# Mutations in an antibody Fv designed against ClpS

The target was the ATP-dependent Clp protease adapter protein ClpS from Alphaproteobacteria.

Target sequence: MTKKTKKNPSCYHVILLGDDRTPTDFIAEILVTLFRKKEKEVLRIIADAHTKGEAICGTYSLEIAETKSAEAVEWARRQEFPLQCRMEKA

Starting Fv, numbered sequentially along each chain (H: heavy, L: light; target residues carry no prefix): VH: EVQLVESGGGLVKPGGSLRLSCAASGFTLSKNFMNWVRQAPGKGLEWVGRISSGPKSPPTDYAAPVKGRFTISRDDSKNTLYLQMNSLKSEDTAVYYCTTYSYEPEPPSVTQYWGQGTLVTVSS VL: QSVLTQPPSVSGAPGQRVTISCTGSSSDISDESFLYWYQQLPGTAPKLIIYGDDERPSGVPDRFSASKSGPSASLAITGLQAEDEADYYCQSLNLRLGGRRVFGTGTKVTVL

Predicted complex (target, then binder):
């Protein structure tokens, strides 16, 4: 009767906000390093951030989503880029 | 149309110096990291180094054989990439290319750009 | 300095399939690196034919395909044509190591 269906604890989307100053190769570096994306996924995320203003980078538990969001923004600031992330309950 | 045009190659004696230029049109150099790649005559491709995107003093990195002798820089007002080559050796003889690739959002694609190359010959 | 190993040459008759191997260390070819393939015709700059391990840029025929498994990658050319005679290079990119790029030794494809 029961299929093993996940009712996960609250998960959060980490969402990359588009901007016109952060270089796409830096965004790619973030997506691979922190979010473990393949290059096809990187391309789609960059395109969505550009055309839709934002894109989901991944879905994690609250603590992991907070950590990855903070790390991405901190890395961007060290390079003087305005990249922003937000979180949204899934 | 994106173009990359290298210049500044030539004949130089061992121990000498040259500065190569890579003039870009159709895109902004500072928004991509840029690479230098070389190819000795009849040999394969070898990565030389890169300069990261971003404002002044962006990070650079170099292949071991050229570290300490070569310096990559960028003049954003001229949209031009440079390779300063000092203490040149015969093994530095090669065609030098500037190259990058771009993540294009509409439509989503990866494109890569290469210049035509400029020949550096280091010979007595 | 590391380098990816490729066979020096491969050959095939028109219409046949050829494959080109590319092997490296686990630090050069891994799940955290991207593999690229380039075609270089005589006297020209290299042209990208595969990115992201197995993706073709627009305009590259689907008879070119590639794969990556462990420390190894492979390019396949099916339906071999005279214009495919060129030098082919693999290249790894590891974005977690600051965008380090490593080229293969190159393979000459000869069409018989």
């Amino acid at each position: 009767m029961t299929k093993k269906t996940k009712k996960n604890p609250s998960c959060y989307h980490v969402i990359l906000l588009g901007d016109d100053r952060t270089p796409t190769d830096f965004i790619a570096e973030i997506l691979v390093t922190l979010f473990r994306k393949k290059e096809k996924e990187v391309l789609r995320i960059i395109a969505d951030a550009h055309t839709k203003g934002e894109a989901i980078c991944g879905t994690y538990s609250l603590e992991i989503a907070e950590t990855k969001s903070a790390e991405a923004v901190e890395w961007a600031r060290r390079q003087e880029f305005p990249l922003q992330c937000r979180m949204e309950k899934a | 149309e994106v173009q990359l045009v290298e210049s500044g190659g030539g004949l130089v004696k061992p121990g000498g110096s040259l500065r190569l230029s890579c003039a870009a049109s159709g895109f902004t150099l500072s928004k991509n990291f840029m690479n230098w790649v070389r190819q000795a005559p009849g040999k394969g491709l070898e990565w030389v180094g890169r300069i990261s995107s971003g404002p002044k003093s962006p990070p650079t990195d170099y292949a071991a054989p050229v570290k300490g002798r070569f310096t990559i820089s960028r003049d954003d007002s001229k949209n031009t990439l440079y390779l300063q080559m000092n203490s040149l050796k015969s093994e530095d003889t090669a065609v030098y290319y500037c190259t990058t690739y771009s993540y294009e959002p509409e439509p989503p694609s990866v494109t890569q750009y290469w210049g035509q190359g400029t020949l550096v010959t280091v010979s007595s | 300095q590391s380098v990816l190993t490729q066979p020096p040459s491969v050959s095939g008759a028109p219409g046949q399939r050829v494959t080109i191997s590319c092997t490296g260390s686990s630090s050069d070819i891994s799940d955290e690196s991207f593999l690229y393939w380039y075609q270089q015709l005589p006297g020209t700059a290299p042209k990208l034919i595969i990115y992201g391990d197995d993706e073709r840029p627009s305009g590259v025929p689907d008879r070119f395909s590639a794969s990556k498994s462990g420390p190894s990658a492979s390019l396949a050319i099916t339906g071999l044509q005279a214009e495919d005679e060129a030098d082919y290079y693999c290249q790894s990119l590891n974005l977690r190591l600051g965008g380090r790029r490593v080229f293969g030794t190159g393979t000459k494809v000869t069409v018989l």

All structures and effects described here came from computation, not from experiment.

(1) The variant with H:Phe33 to Tyr and H:Tyr103 to Ala was predicted to engage the target far less strongly than the starting design did. H:Phe33, in CDR-H1, had rested against Asp25. H:Tyr103, in CDR-H3, had lain among Thr24, Ala28, Val42, Leu43 and Ile46 and hydrogen-bonded to Glu39. The variant could not be placed reliably, plausibly because a methyl group can neither cover that largely nonpolar patch nor bond to the carboxylate.

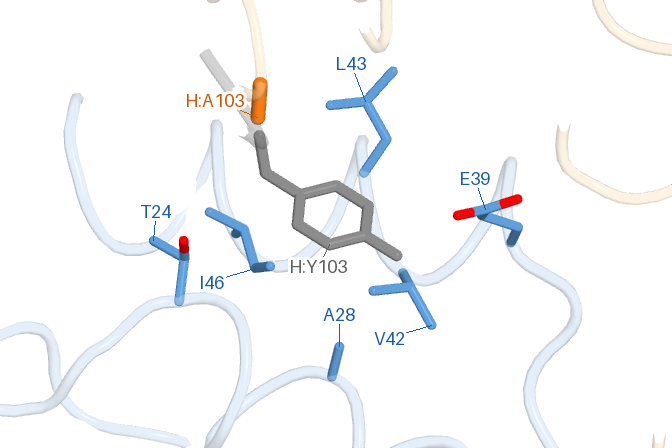
H:Tyr103 to Ala on the earlier pose, with the old side chain gray, the new one orange, and target residues including Glu39, Leu43 and Ile46 blue. Throughout, dashed lines are the polar contacts of just the one model drawn; the text goes by what most predictions agree on, which may be fewer bonds.

(2) Given H:Ser53 to Arg and H:Glu104 to Thr, predicted binding dropped steeply. H:Ser53, in CDR-H2, had sat against Pro23, whereas H:Glu104 had only grazed Leu43. No dependable complex emerged, and one possible reason is that the long arginine lacked room in the serine's place.

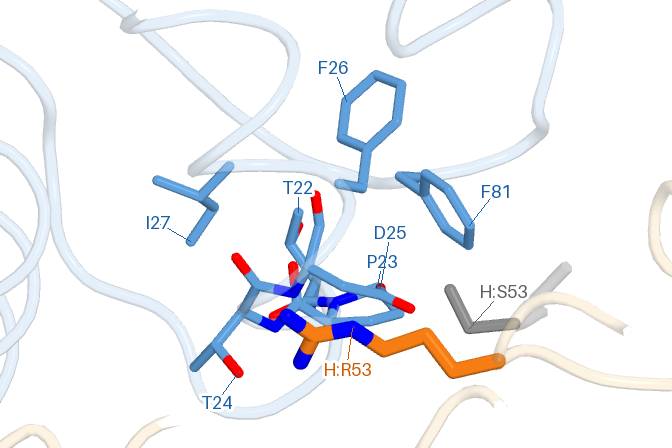
H:Ser53 to Arg on the earlier pose, near target Pro23, Asp25 and Phe26.

(3) H:Ser53 to Gly and H:Pro105 to Arg together greatly weakened modelled binding. The serine had touched Pro23 and the CDR-H3 proline had met Ala47 and His50, but the variant's contacts were uncertain. Both mutations allow more backbone freedom and may have loosened the two loops.

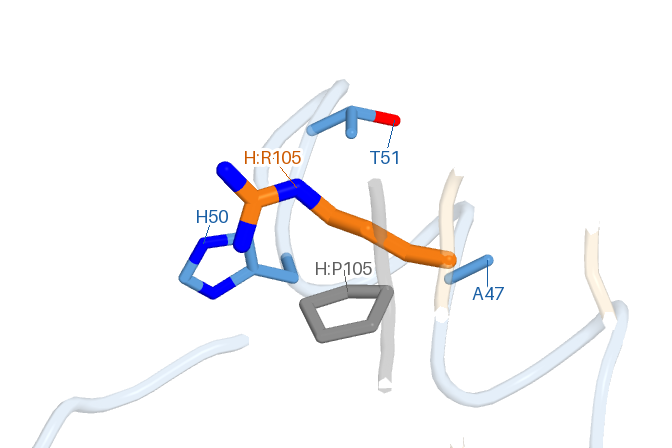
H:Pro105 to Arg beside target Ala47, His50 and Thr51.

(4) With H:Phe33 to Trp and L:Phe34 to Tyr, affinity was expected to decrease. The tryptophan lay against Glu29, giving up the packing and backbone hydrogen bond with Asp25, although H:Tyr103 now touched that residue. In CDR-L1, the new tyrosine kept Lys38 and Glu39 and bonded to the Lys37 backbone, but lost Val32. The new contacts apparently did not repay the old.

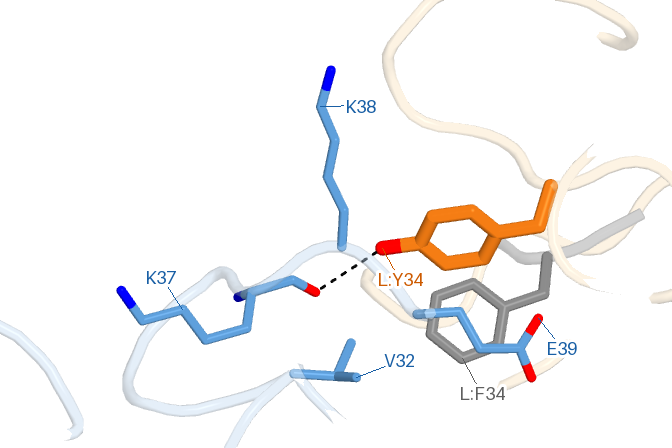
L:Phe34 to Tyr among target Val32, Lys37, Lys38 and Glu39.

(5) H:Ser30 to Asp and H:Tyr103 to Lys, applied to the starting design, yielded a much looser predicted binder, with no trustworthy pose. H:Ser30 had made no lasting contact, so suspicion fell on H:Tyr103. Lysine could in principle pair with Glu39, but its flexible chain is a poor substitute for a ring against Val42, Leu43 and Ile46.

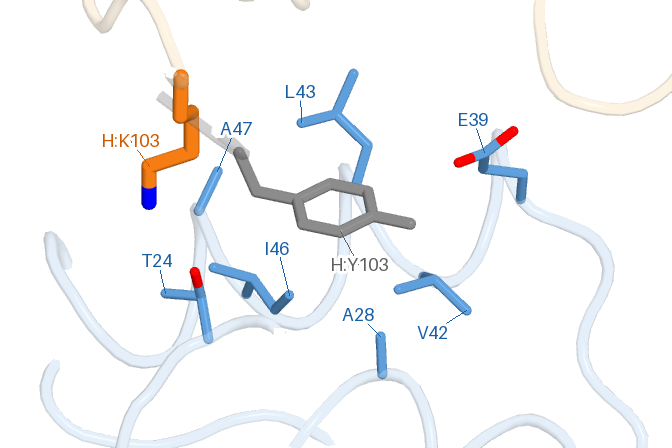
H:Tyr103 to Lys on the earlier pose, with target Glu39, Val42, Leu43 and Ile46.

(6) For H:Pro55 to Asn with L:Phe34 to Lys, the computed verdict was strongly unfavorable. The CDR-H2 proline had only brushed Gln79, Glu80 and Phe81, while the phenylalanine had covered Val32, Lys38 and Glu39. The binding mode became unclear. Placing a positive charge near Lys38 may have contributed.

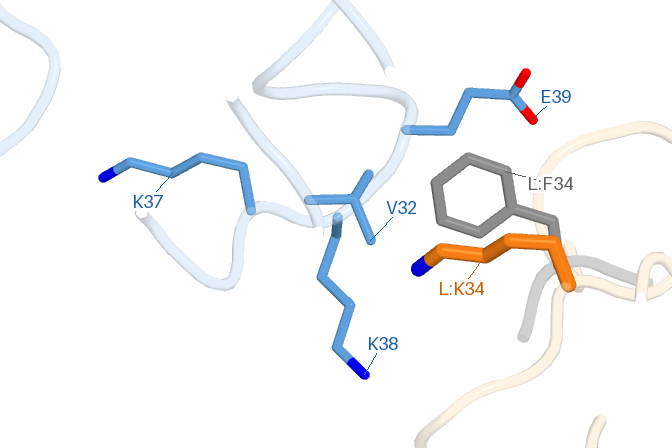
L:Phe34 to Lys on the earlier pose, near target Val32, Lys38 and Glu39.

(7) The variant with H:Ser53 to Tyr and H:Tyr103 to Gln engaged the target, by prediction, far less strongly than the starting design did. Its position on ClpS was unresolved. It put a bulky ring where serine had met Pro23 and removed the ring that had spanned Ala28, Leu43 and Ile46, and either change could have been responsible.

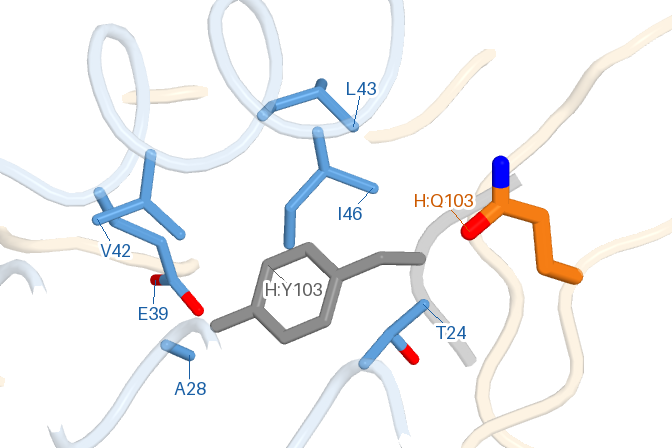
H:Tyr103 to Gln on the earlier pose, with target Ala28, Glu39, Leu43 and Ile46.

(8) Given H:Asn32 to His and H:Lys56 to Arg, predicted binding rose, and this variant became the working design. The asparagine had skimmed Asp25, and the histidine made no persistent contact. In CDR-H2, arginine formed a salt bridge with Glu80 that lysine had not, perhaps through the longer reach of its guanidinium group. H:Pro55 also settled against Glu80, and H:Phe33 against Pro23 and Phe26.

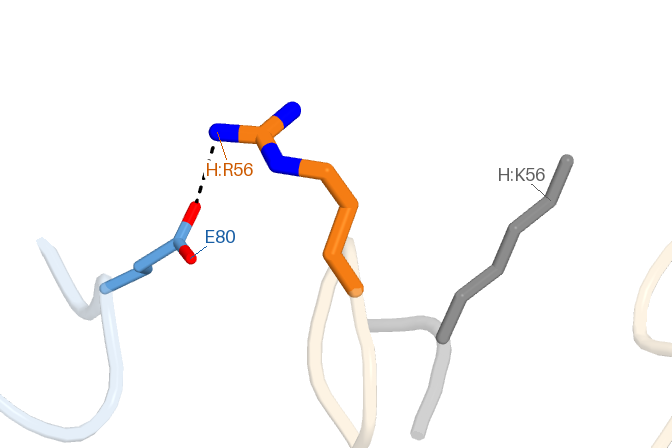
H:Lys56 to Arg beside target Glu80.

(9) H:Pro105 to Leu and H:Pro108 to Asn in the working design sharply weakened computed binding. The first proline had contacted Ala47 and His50, the second Leu43 and Ala47. No reliable arrangement remained, suggesting that one or both rigid rings had shaped CDR-H3 to fit this helix.

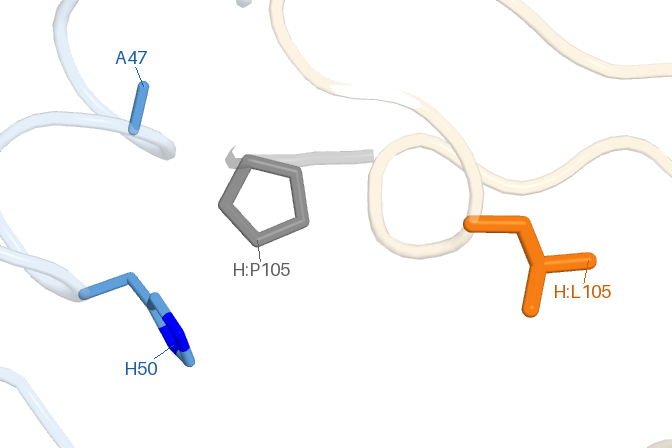
H:Pro105 to Leu on the earlier pose, with target Ala47 and His50.

(10) With H:Pro55 to Arg and L:Phe34 to Asn, affinity was expected to increase, and both mutations were carried forward. H:Arg55 traded the proline's contact with Glu80 for a backbone hydrogen bond to Gln79. L:Asn34 lost Val32 but stayed against Lys38 and Glu39 and bonded to the Glu39 backbone, a role suited to a short, neutral amide. Elsewhere, H:His32 gained a hydrogen bond to Asp25 and H:Lys31 reached Pro23, while H:Phe33 left Pro23 and Phe26, and H:Pro105 left Ala47. The gain could not be assigned to either mutation alone.

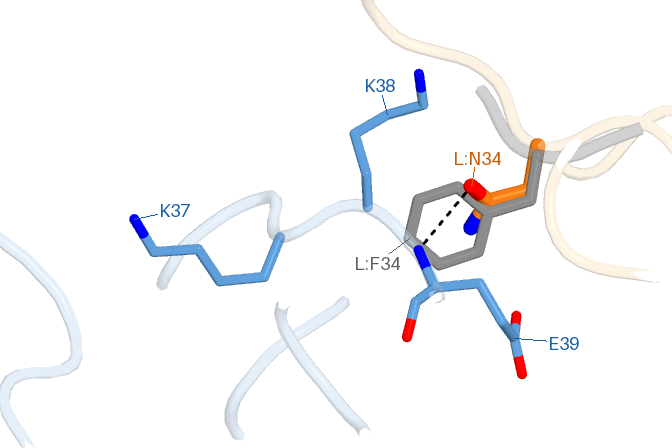
L:Phe34 to Asn near target Lys37, Lys38 and Glu39, with the old binder laid onto the new pose.

(11) H:Ser53 to Gln and L:Glu32 to Asp, applied to the working design, yielded a far looser binder in the model. Glutamine kept the serine's contact with Phe26 and side-chain bond to Glu29, but its backbone bond to Glu29 disappeared, as did the bond from H:Ser52. In CDR-L1, aspartate lost the salt bridge to Arg36 despite having the same charge, presumably for lack of reach.

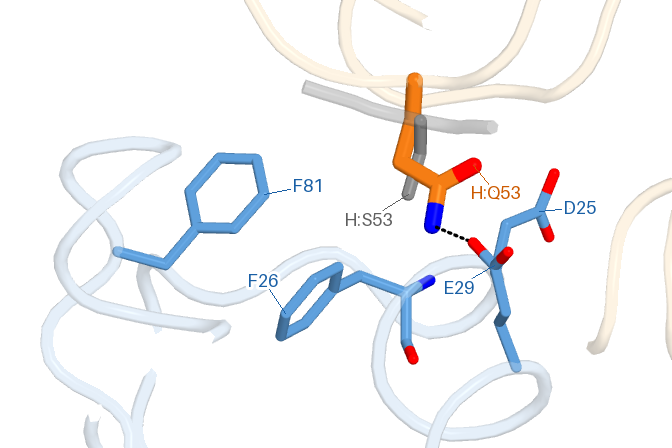
H:Ser53 to Gln among target Asp25, Phe26, Glu29 and Phe81.

(12) For L:Gly52 to Glu with L:Leu95 to Gln, the predicted effect on binding was highly unfavorable. The new CDR-L2 glutamate bonded to the backbone of Glu39 and Lys40, which glycine had only brushed, but L:Asn34 lost its hold on Glu39. In CDR-L3, leucine had packed against Val32, Arg36 and Lys38, whereas glutamine scarcely reached the first two. The added bonds seemingly could not offset these losses.

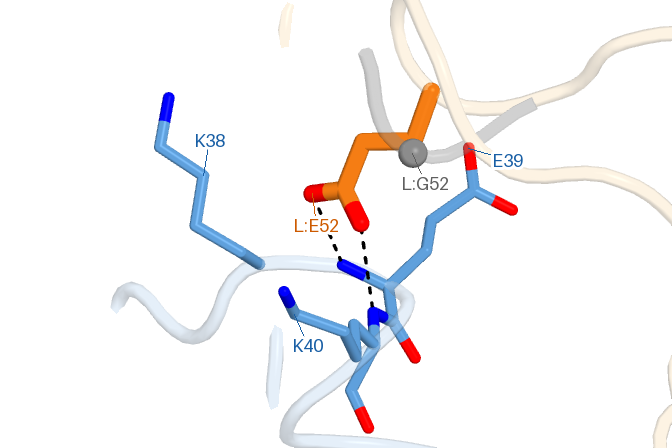
L:Gly52 to Glu beside target Lys38, Glu39 and Lys40.

(13) The variant with H:Pro59 to Ile and L:Asp53 to Asn was computed to engage the target much less strongly than the working design did. Isoleucine made firmer contact with Trp75, but H:Ser52 and H:Ser53 lost their bonds to Glu29, possibly because the proline had supported the shape of CDR-H2. In CDR-L2, the neutral asparagine forfeited the aspartate's salt bridge with Lys38.

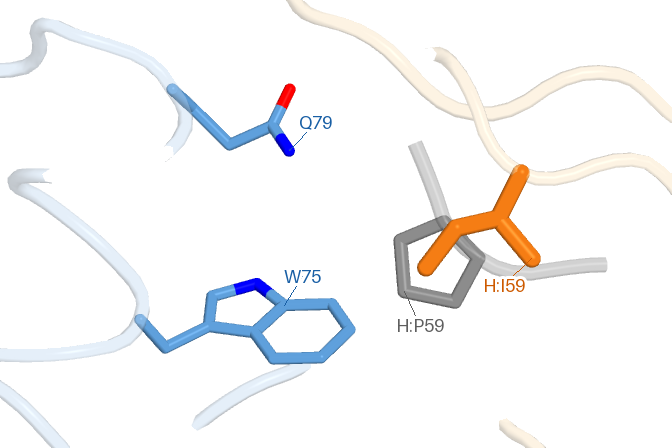
H:Pro59 to Ile near target Trp75 and Gln79.

(14) Given H:Arg56 to Glu and L:Glu32 to Trp, modelled binding dropped sharply. The salt bridges to Glu80 and Arg36 both vanished, and the new glutamate, probably repelled by Glu80, found no stable partner. Tryptophan lay against the target's Leu34 and Glu71 in a shifted pose that also lacked the serines' bonds to Glu29.

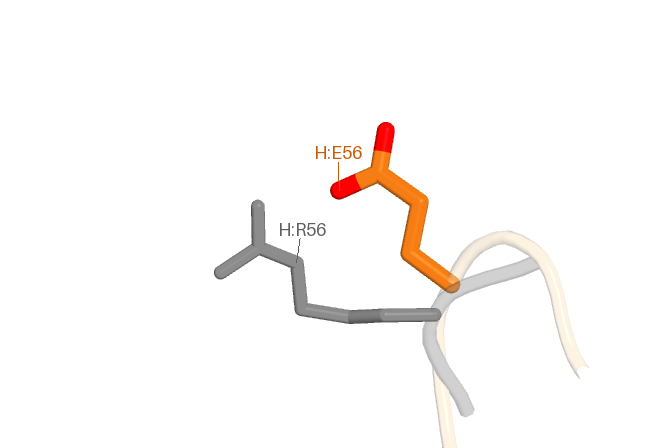
H:Arg56 to Glu, with the old binder laid onto the new pose and no target residue close enough to draw.

(15) L:Asn34 to Tyr and L:Arg96 to Ser greatly weakened predicted binding. Tyrosine kept the asparagine's contacts and added a bond to the Lys37 backbone, while serine gave up only a glancing contact with Arg36, so the local changes did not explain the result. Farther away, H:His32 lost packing on Asp25, H:Tyr103 its backbone bond to Asp25, and H:Glu106 its bond to His50.

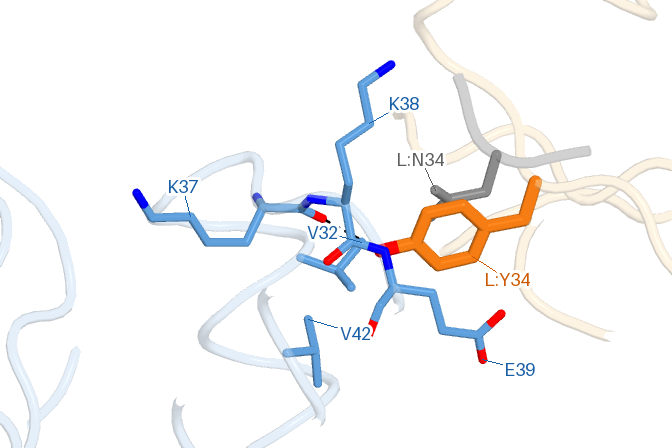
L:Asn34 to Tyr near target Lys37, Lys38 and Glu39.

(16) With H:Tyr103 to Arg and L:Asp31 to Arg, affinity was expected to decrease steeply. H:Arg103 formed salt bridges with Asp25 and Glu39 but lost Val42 and Ile46. L:Arg31 exchanged a marginal contact with Lys38 for equally faint ones with Thr33 and Arg36. The pose shifted and bonds to Glu29 broke, suggesting that charge pairing did not replace the fit of the ring.

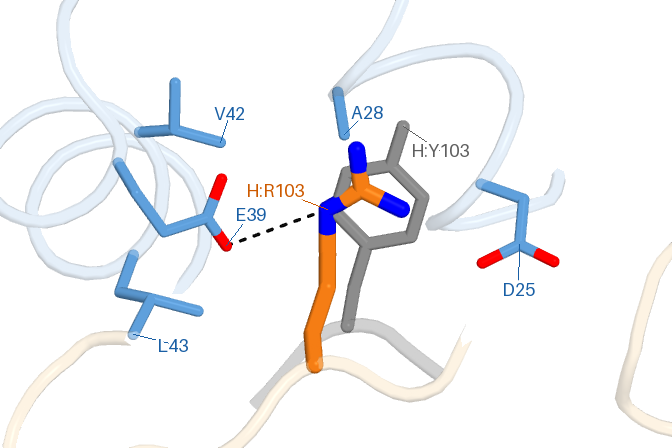
H:Tyr103 to Arg near target Asp25, Glu39 and Leu43, with the old binder laid onto the new pose.

(17) H:Lys31 to Asp and L:Arg96 to Tyr, applied to the working design, yielded a tighter predicted binder and were retained. In CDR-H1, aspartate rested on Pro23 as lysine had. In CDR-L3, tyrosine packed against Arg36, which arginine had hardly touched, plausibly because a neutral ring can lie beside a guanidinium group without repulsion. H:Arg55 also gained packing on Gln79 and Glu80 and a backbone-to-backbone bond with Gln79. The two mutations' shares were not separated.

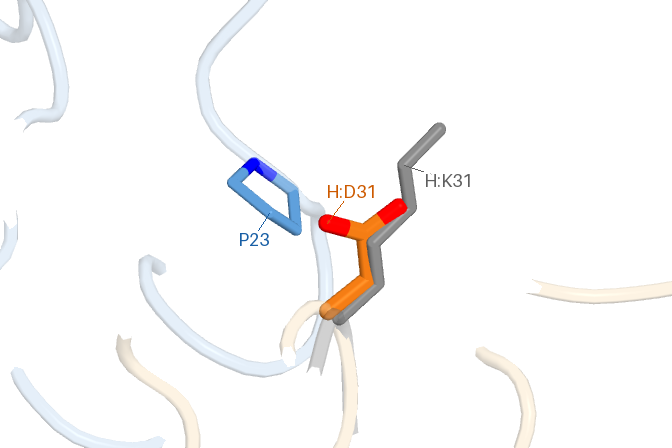
H:Lys31 to Asp beside target Pro23.

Variant 17 was the best design overall and was predicted to bind far better than the start, with a confidently modelled interface. It carried H:Lys31 to Asp, H:Asn32 to His, H:Pro55 to Arg, H:Lys56 to Arg, L:Phe34 to Asn and L:Arg96 to Tyr.

Final sequence: VH: EVQLVESGGGLVKPGGSLRLSCAASGFTLSDHFMNWVRQAPGKGLEWVGRISSGRRSPPTDYAAPVKGRFTISRDDSKNTLYLQMNSLKSEDTAVYYCTTYSYEPEPPSVTQYWGQGTLVTVSS VL: QSVLTQPPSVSGAPGQRVTISCTGSSSDISDESNLYWYQQLPGTAPKLIIYGDDERPSGVPDRFSASKSGPSASLAITGLQAEDEADYYCQSLNLYLGGRRVFGTGTKVTVL

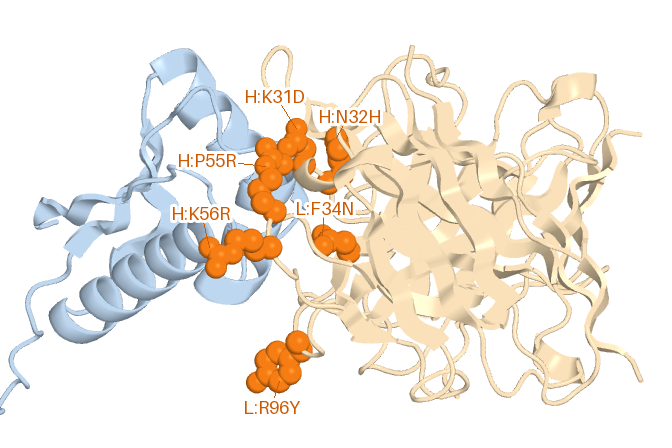
The final complex, with the target pale blue, the binder pale orange and the side chains that differ from the start as orange spheres.

Because mutations came in pairs, preferences at single positions remained inferences. At the center, the predictions favored H:Tyr103, covering Ala28, Val42, Leu43 and Ile46 while bonding to Glu39, supported by H:Pro105 and H:Pro108. Around it they favored compact hydrogen-bonding residues: H:His32 at Asp25, H:Ser52 and H:Ser53 at Glu29, and L:Asn34 at the Glu39 backbone. At the edges they favored H:Arg55 along Gln79, an aromatic L:Tyr96 against Arg36, and complementary charges, with H:Arg56 facing Glu80 and the CDR-L2 acids facing Lys38 and Lys40. They disfavored every variant that replaced H:Tyr103, H:Ser53 or those CDR-H3 prolines, put tyrosine or lysine at L:34, or broke an established salt bridge, even when new contacts appeared in exchange.